# Reshaping a minibinder against a response regulator

The target is a response regulator transcription factor from Alphaproteobacteria, possibly just one domain of it.

Target sequence: MFHQPLVAIIDDDHSLRDALAGLVRSLGYRTQLSPSADLYLPMMMQDRPDCIVTDIQMPGMDGITLKHWLDDHGHAIPLIMITSRTEENLLARARDAQPFCLLRKPFDADQLIACIDRALGVAGA

Starting binder sequence: SERRRRARDLLALVLDLELYFEADVPEAELRELMSKARRYARELEREGRRSGSAYRQYVRFIRRYRRRRR

Folding the sequences together gives this model.
């Protein structure tokens, strides 16, 4: 009741990152925004999110590597991956990392909302 | 509230537009989605809510869409 969920959004596309942030905030959640996983990690250490939404393909540390990093360092934060890529090798790597959800672009906003709500443990009334 | 729901619906539509635009979906699908978003944006205009995040993001998308078509 006193905690407002914090959702991290990591995507190197400024316009898409803003659209994601606007939607997530409209659900009553706070947001952390970053253009990359590398820039995001210091932010996470200062204010731990309840859920992470990340693109897979980003300069530097990609979203799959981020998921493995979190697991290796004992951070049990639900992570939602989004990707425009269709290469089977990449998708297999993404699935093997066991994200909370894996969404292929283009996806409907309702799919993302459902994933975020489930990750945060918000049951529909 | 009905007004809050309308702004949220436009935000969801703007996200859908951004995703479809990035993926180069067929023009007919993009135009259909844009038409739906325009209806919500018009309602926000009538309510005097052009300063909200949803409306501003919609206008920004439309400007980018028009620029690319040149």
């Amino acid at each position: 009741m006193f905690h407002q969920p914090l959702v991290a959004i990591i995507d190197d596309d400024h316009s898409l990152r803003d659209a994601l942030a606007g939607l997530v905030r409209s659900l009553g959640y706070r947001t952390q925004l970053s253009p990359s996983a590398d820039l995001y990690l210091p932010m996470m250490m200062q204010d731990r999110p309840d859920c992470i939404v990340t693109d897979i393909q980003m300069p530097g540390m990609d979203g799959i590597t981020l998921k493995h990093w979190l697991d290796d360092h004992g951070h049990a934060i639900p992570l939602i991956m989004i990707t425009s890529r269709t290469e089977e090798n990449l998708l297999a790597r993404a699935r093997d990392a066991q994200p909370f959800c894996l969404l292929r672009k283009p996806f409907d906003a309702d799919q993302l909302i459902a994933c975020i709500d489930r990750a945060l443990g918000v049951a529909g009334a | 509230s009905e007004r809050r729901r309308r702004a949220r619906d436009l935000l969801a539509l703007v996200l859908d537009l951004e995703l479809y635009f990035e993926a180069d979906v067929p023009e007919a699908e993009l135009r259909e989605l844009m038409s739906k978003a325009r209806r919500y944006a018009r309602e926000l205009e009538r309510e005097g809510r052009r300063s909200g995040s949803a409306y501003r993001q919609y206008v920004r998308f439309i400007r980018r869409y028009r620029r690319r078509r040149r």

Every structure and every effect on binding described here comes from computation, not from experiment.

## Helix 1 and the target's Pro106 loop

What does Ala23Ser do in the binder's first helix?

Result: The variant ranks lower than the starting design, our first baseline. Ala23 rests against target Pro106, whereas serine finds no lasting partner, and binder Glu22 loses its salt bridge to target Lys105. A polar hydroxyl probably suits the proline ring less well than a plain methyl does.

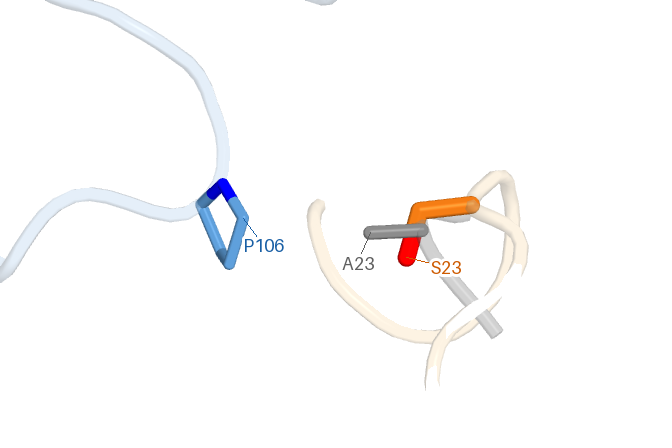
Ala23Ser beside target Pro106, with the old side chain in gray, the new one in orange and target residues in blue. Throughout, dashed lines are the polar contacts of just the one model drawn; the discussion ignores those that don't recur across predictions.

How does Leu19Glu, one turn earlier, fare?

Result: Predicted affinity falls. Leu19 nestles among target Leu16, Lys105, Pro106 and Phe107. Glutamate only grazes Pro106, and the binder docks differently, suggesting that this largely nonpolar site is a poor home for a charge.

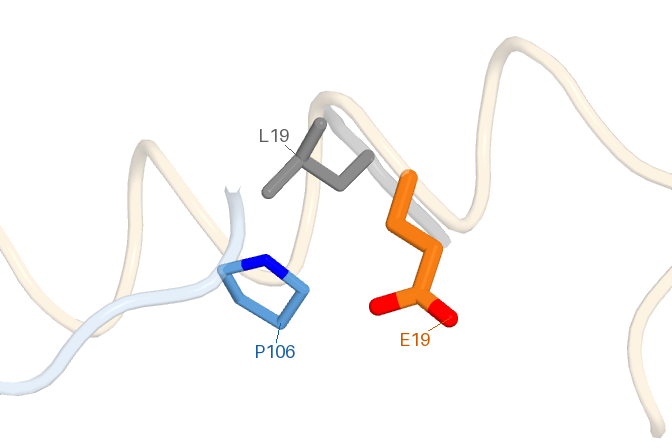
Leu19Glu and target Pro106, with the old binder laid onto the new pose.

## Helix 3 along the target's helix

What follows from Gln57Leu in the binder's third helix?

Result: The change is computed to be unfavorable. Gln57 hydrogen-bonds to the backbone of target Asp18, which a leucine side chain cannot do. Leucine merely brushes target Ser15, and the pose shifts, so the bond may help position this helix.

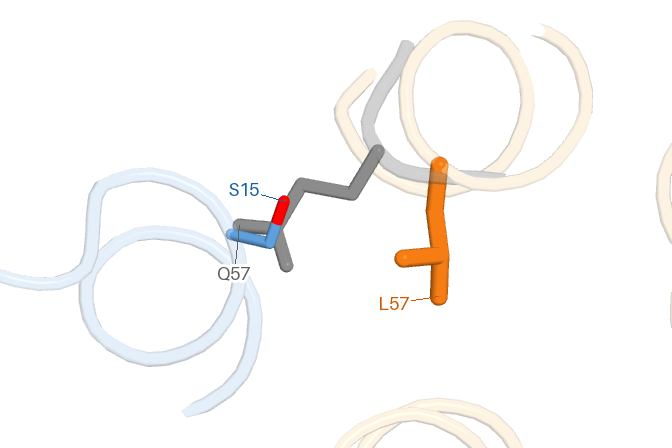
Leu replaces Gln in the Gln57Leu close-up with target Ser15, the old binder being laid onto the new pose.

And Ser53Glu, a turn earlier?

Result: The modelled interface improves, and this variant becomes the baseline. Ser53 has no regular partner on the target, but the longer, negatively charged glutamate forms a salt bridge with target Arg25, the likely source of the gain.

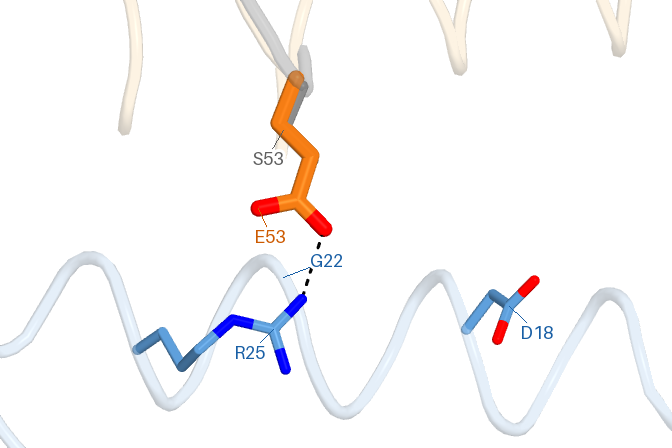
Ser53Glu with target Asp18, Gly22 and Arg25.

## Across both contact helices

What happens when Leu11His and Glu22Gln enter helix 1 together?

Result: The variant is a better predicted binder, and both changes carry forward. His11 keeps leucine's packing against target Gly22 and Leu23 and adds Ser26. Glu22 paired with target Lys105 but sat near the like-charged Asp13; neutral Gln22 hydrogen-bonds to both. Easing that repulsion may help, though neither change is tested alone. Meanwhile, binder Arg60 loses its salt bridge to target Asp18.

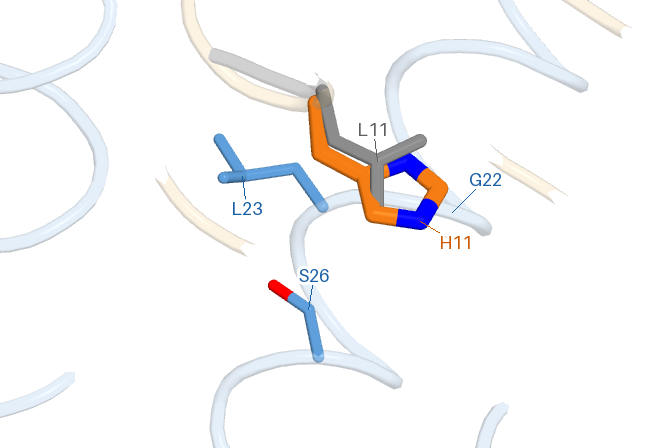
Leu11His with target Gly22, Leu23 and Ser26.

How do Arg8Asn in helix 1 and Arg64Tyr in helix 3 compare with this baseline?

Result: The pair ranks lower. Arg8 lies against target Ser26 and Leu27; the shorter asparagine keeps only Ser26, adding a hydrogen bond to its backbone. Tyr64 gives up arginine's hydrogen bond to target Ser15. Polar contacts gained by binder His11, Tyr20 and Arg60 evidently do not compensate, and either change could be responsible.

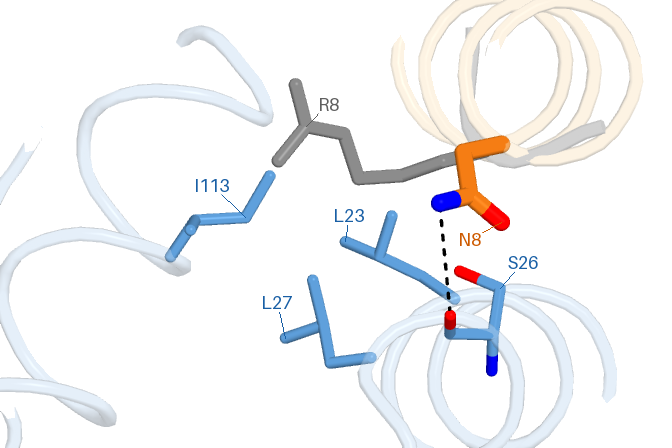
Arg8Asn with target Leu23, Ser26, Leu27 and Ile113.

What about Glu18Tyr in helix 1 with Gln57Arg in helix 3?

Result: Predicted affinity falls sharply. Tyr18 touches target Ser15 and Ala19, as glutamate did. Arg57 keeps the backbone bond to target Asp18 and packs against that residue, but brings a positive charge near target Arg25. Binder Leu15 also loses contact with target Ala19. Repulsion and crowding are both plausible causes.

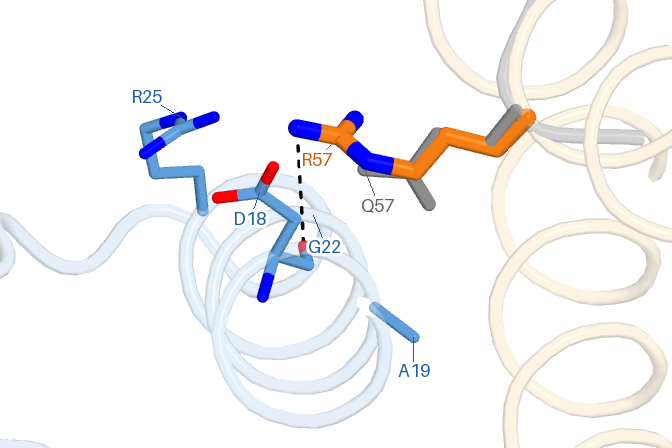
Gln57Arg with target Asp18, Ala19, Gly22 and Arg25.

How does helix 1 respond to Arg8His plus Leu15Gly?

Result: The variant is a far poorer predicted binder. No reliable pose emerges, so its contacts cannot be read. In the baseline, Arg8 covers target Ser26 and Leu27, while Leu15 fits among target Ala19, Leu20 and Ala109. Glycine removes that nonpolar bulk and tends to destabilize helices, making it the likelier culprit, though histidine may contribute.

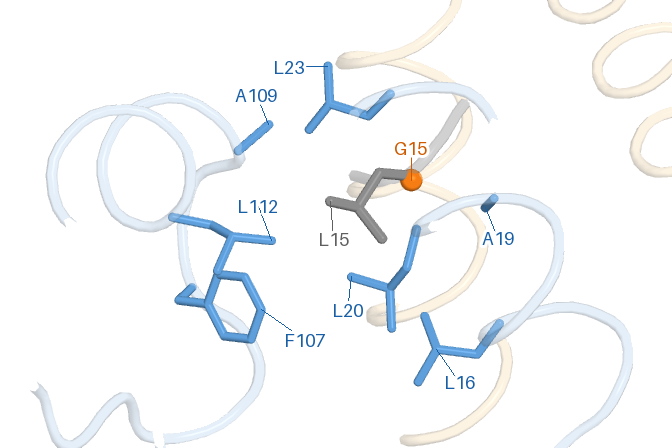
Leu15Gly laid onto the earlier design's pose, with target residues including Ala19, Leu20 and Ala109.

Back on helix 3, what does Glu53Tyr bring?

Result: The modelled interface deteriorates. Tyrosine lies against target Gly22, and binder His11 gains a hydrogen bond to that glycine's backbone, but the salt bridge to target Arg25 disappears. With serine also ranking below glutamate, the negative charge appears to be what counts here.

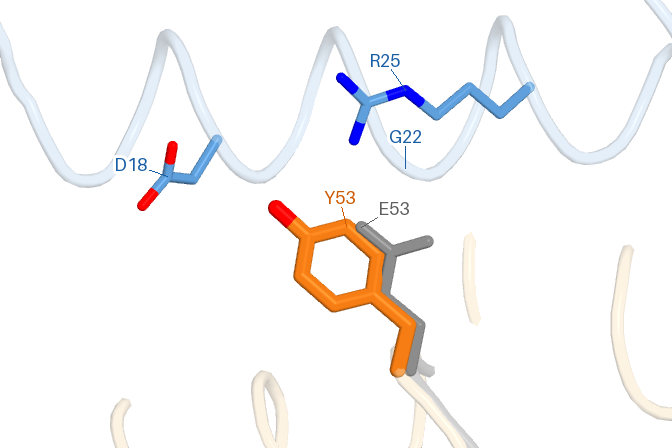
Glu53Tyr with target Asp18, Gly22 and Arg25.

What is the effect of Leu15Met in the middle of helix 1?

Result: It is computed to be unfavorable. Methionine retains target Leu20 and Ala109 but trades Ala19 for Phe107. Binder Glu18 now touches target Leu16, and binder Asp16 no longer sits close to target Asp108. Both side chains are nonpolar, so leucine's branched, less flexible shape may simply fit better.

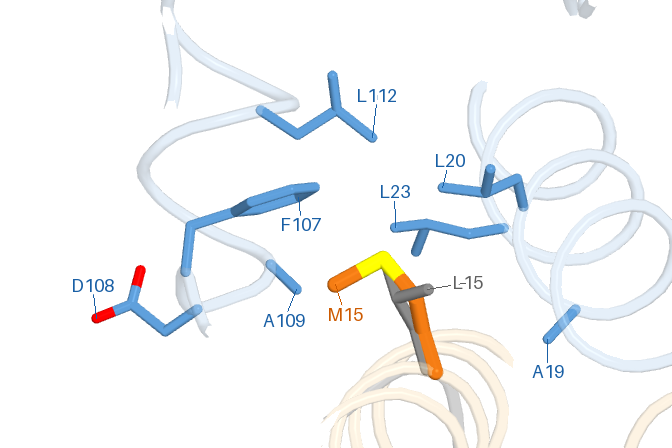
Leu15Met with target residues including Ala19, Leu20, Phe107 and Ala109.

Where do Gln57Val and Arg64Tyr, both in helix 3, leave the design?

Result: It ranks far lower. The hydrogen bonds to the target's Asp18 backbone and Ser15 vanish, and neither replacement finds a steady partner. Helix 1 is affected too: binder Leu15 leaves target Ala19, and binder Gln22 loses its bond to target Lys105. Releasing helix 3 may unsettle the wider interface.

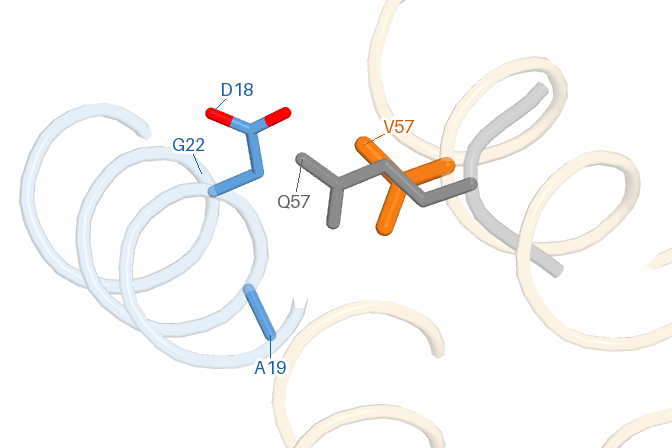
Gln57Val with target Asp18, Ala19 and Gly22.

And if Arg64Tyr is paired with Gln22Asn in helix 1?

Result: Predicted affinity drops steeply. Asparagine, one carbon shorter, only skims target Asp13, where glutamine bonded to both Asp13 and Lys105. Tyr64 again lacks a partner. Binder Glu18 picks up a hydrogen bond to target Ser15, and binder Arg60 a salt bridge to target Asp18. Reach probably matters at position 22, but the two changes cannot be separated.

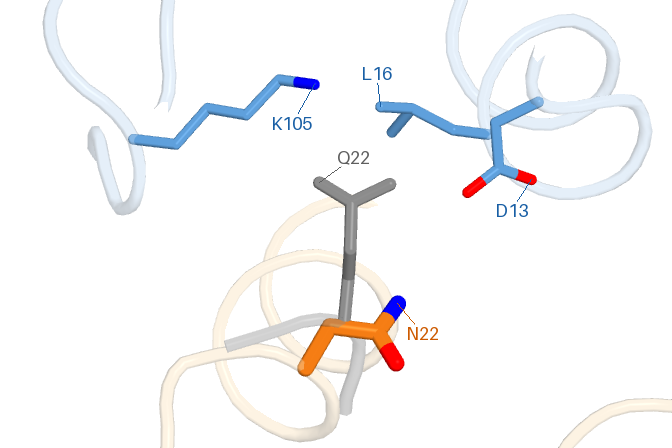
Gln22Asn with target Asp13, Leu16 and Lys105.

What comes of Asp16Val in helix 1 with Gln57His in helix 3?

Result: The ranking is essentially unchanged, and the baseline stays. Valine removes a negative charge near target Asp108 but forfeits the hydrogen bond to the target's Ala109 backbone, only lightly touching Phe107 and Ala109. His57 packs against target Asp18 instead of bonding to it. Binder Arg60 regains its salt bridge there, while binder Leu15 loses target Ala109. Gains and losses may cancel.

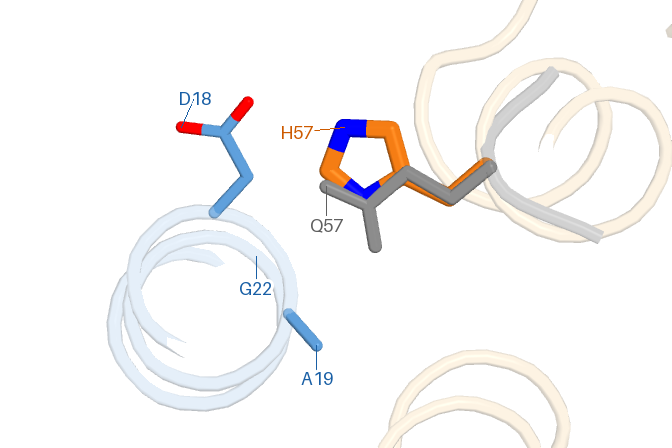
Gln57His with target Asp18, Ala19 and Gly22.

## Along helix 1

How do Arg8Thr and Glu18Leu fare together?

Result: Predicted affinity holds about level, so neither is kept. Thr8 retains target Ser26 but not Leu27, and Leu18 retains target Ser15 but not Ala19. Binder Tyr20 gains a hydrogen bond to target Asp108, while binder Leu15 and Gln22 lose target Ala19 and Lys105, respectively. Neither original side chain seems indispensable.

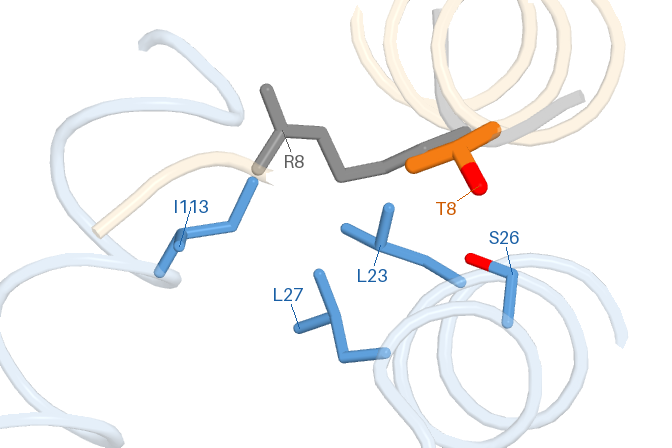
Arg8Thr with target Leu23, Ser26, Leu27 and Ile113.

What do His11Ala and Asp16Asn do as a pair?

Result: The modelled interface improves, giving a new baseline. Ala11 keeps target Leu23 while letting go of Gly22 and Ser26. Asn16 preserves the hydrogen bond to the target's Ala109 backbone without placing a negative charge beside Asp108. That relief is a plausible explanation, although the smaller residue at position 11 could also contribute.

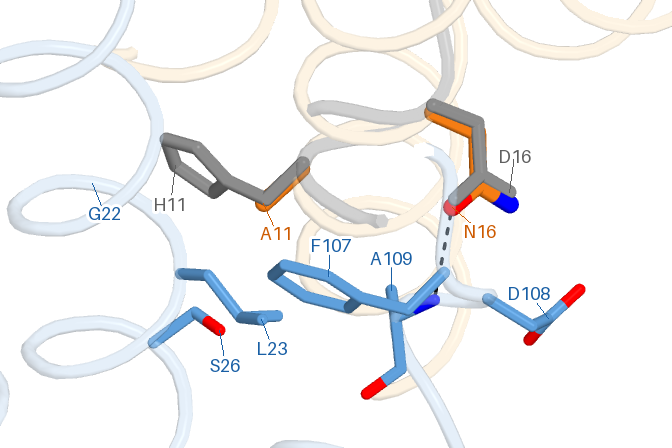
His11Ala and Asp16Asn with target Gly22, Leu23, Ser26, Phe107, Asp108 and Ala109.

## The binder's tail and helix 3

What does Arg70Gln do at the binder's C-terminus?

Result: It is computed to be about neutral and is not adopted. Neither side chain has a persistent target contact, so the lost charge probably matters little.

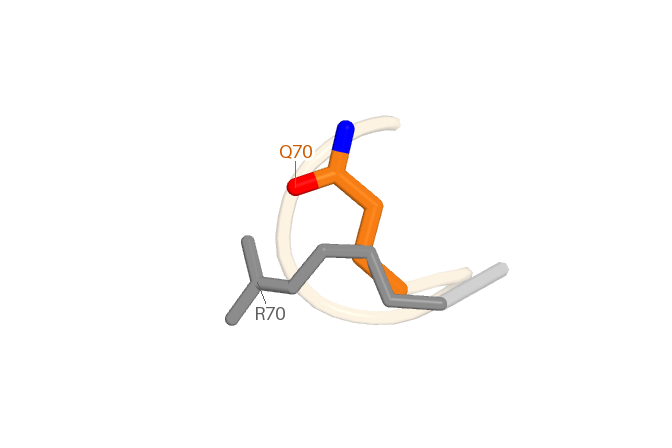
Arg70Gln, with no target residue near enough to draw.

And Tyr58Phe in helix 3?

Result: The variant ranks about the same, and the baseline stands. Neither ring engages the target steadily, so removing the hydroxyl takes away no lasting interface contact.

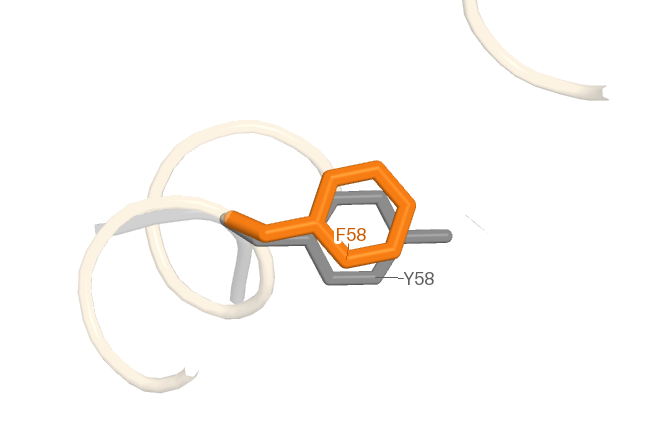
Tyr58Phe, with no target residue within drawing range.

## What this target wants

The best design is the His11Ala and Asp16Asn variant. Relative to the start, it carries Leu11Ala, Asp16Asn, Glu22Gln and Ser53Glu; it ranks far higher, and its interface is predicted with confidence.

Final binder sequence: SERRRRARDLAALVLNLELYFQADVPEAELRELMSKARRYARELEREGRRSGEAYRQYVRFIRRYRRRRR

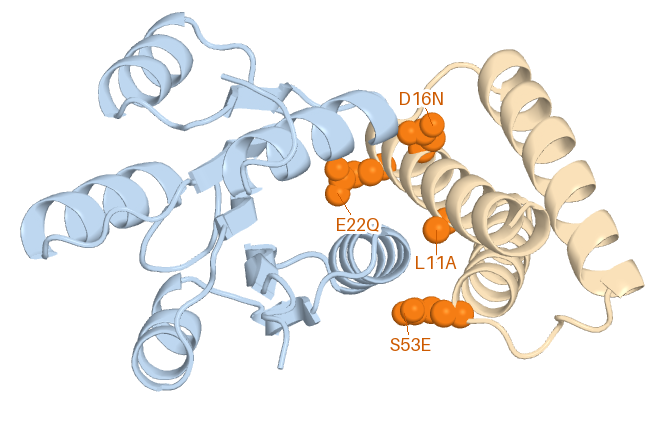
The final complex, with the target in pale blue, the binder in pale orange and side chains that differ from the start as orange spheres.

The predictions favor a nonpolar stripe on binder helix 1: Leu15 against target Ala19, Leu20 and Ala109, Leu19 between target Leu16 and the Lys105–Phe107 stretch, and Ala23 on target Pro106. Alanine suffices at position 11. Beside this stripe, they favor neutral amides near the target's acids, with Asn16 bonding to the Ala109 backbone and Gln22 reaching Asp13 and Lys105, although each arrived with another change.

On helix 3, they favor Glu53 opposite target Arg25, Gln57 at the target's Asp18 backbone and, less certainly, Arg64 at target Ser15. Binder positions 8 and 18 allow some variation, and positions 58 and 70 tolerate the changes tried.

They argue against adding polarity at binder positions 19 and 23, reshaping Leu15, or removing the charge at 53. From paired changes alone, they also caution against a shorter amide at 22, tyrosine at 64, and like charges beside target Asp13, Arg25 or Asp108.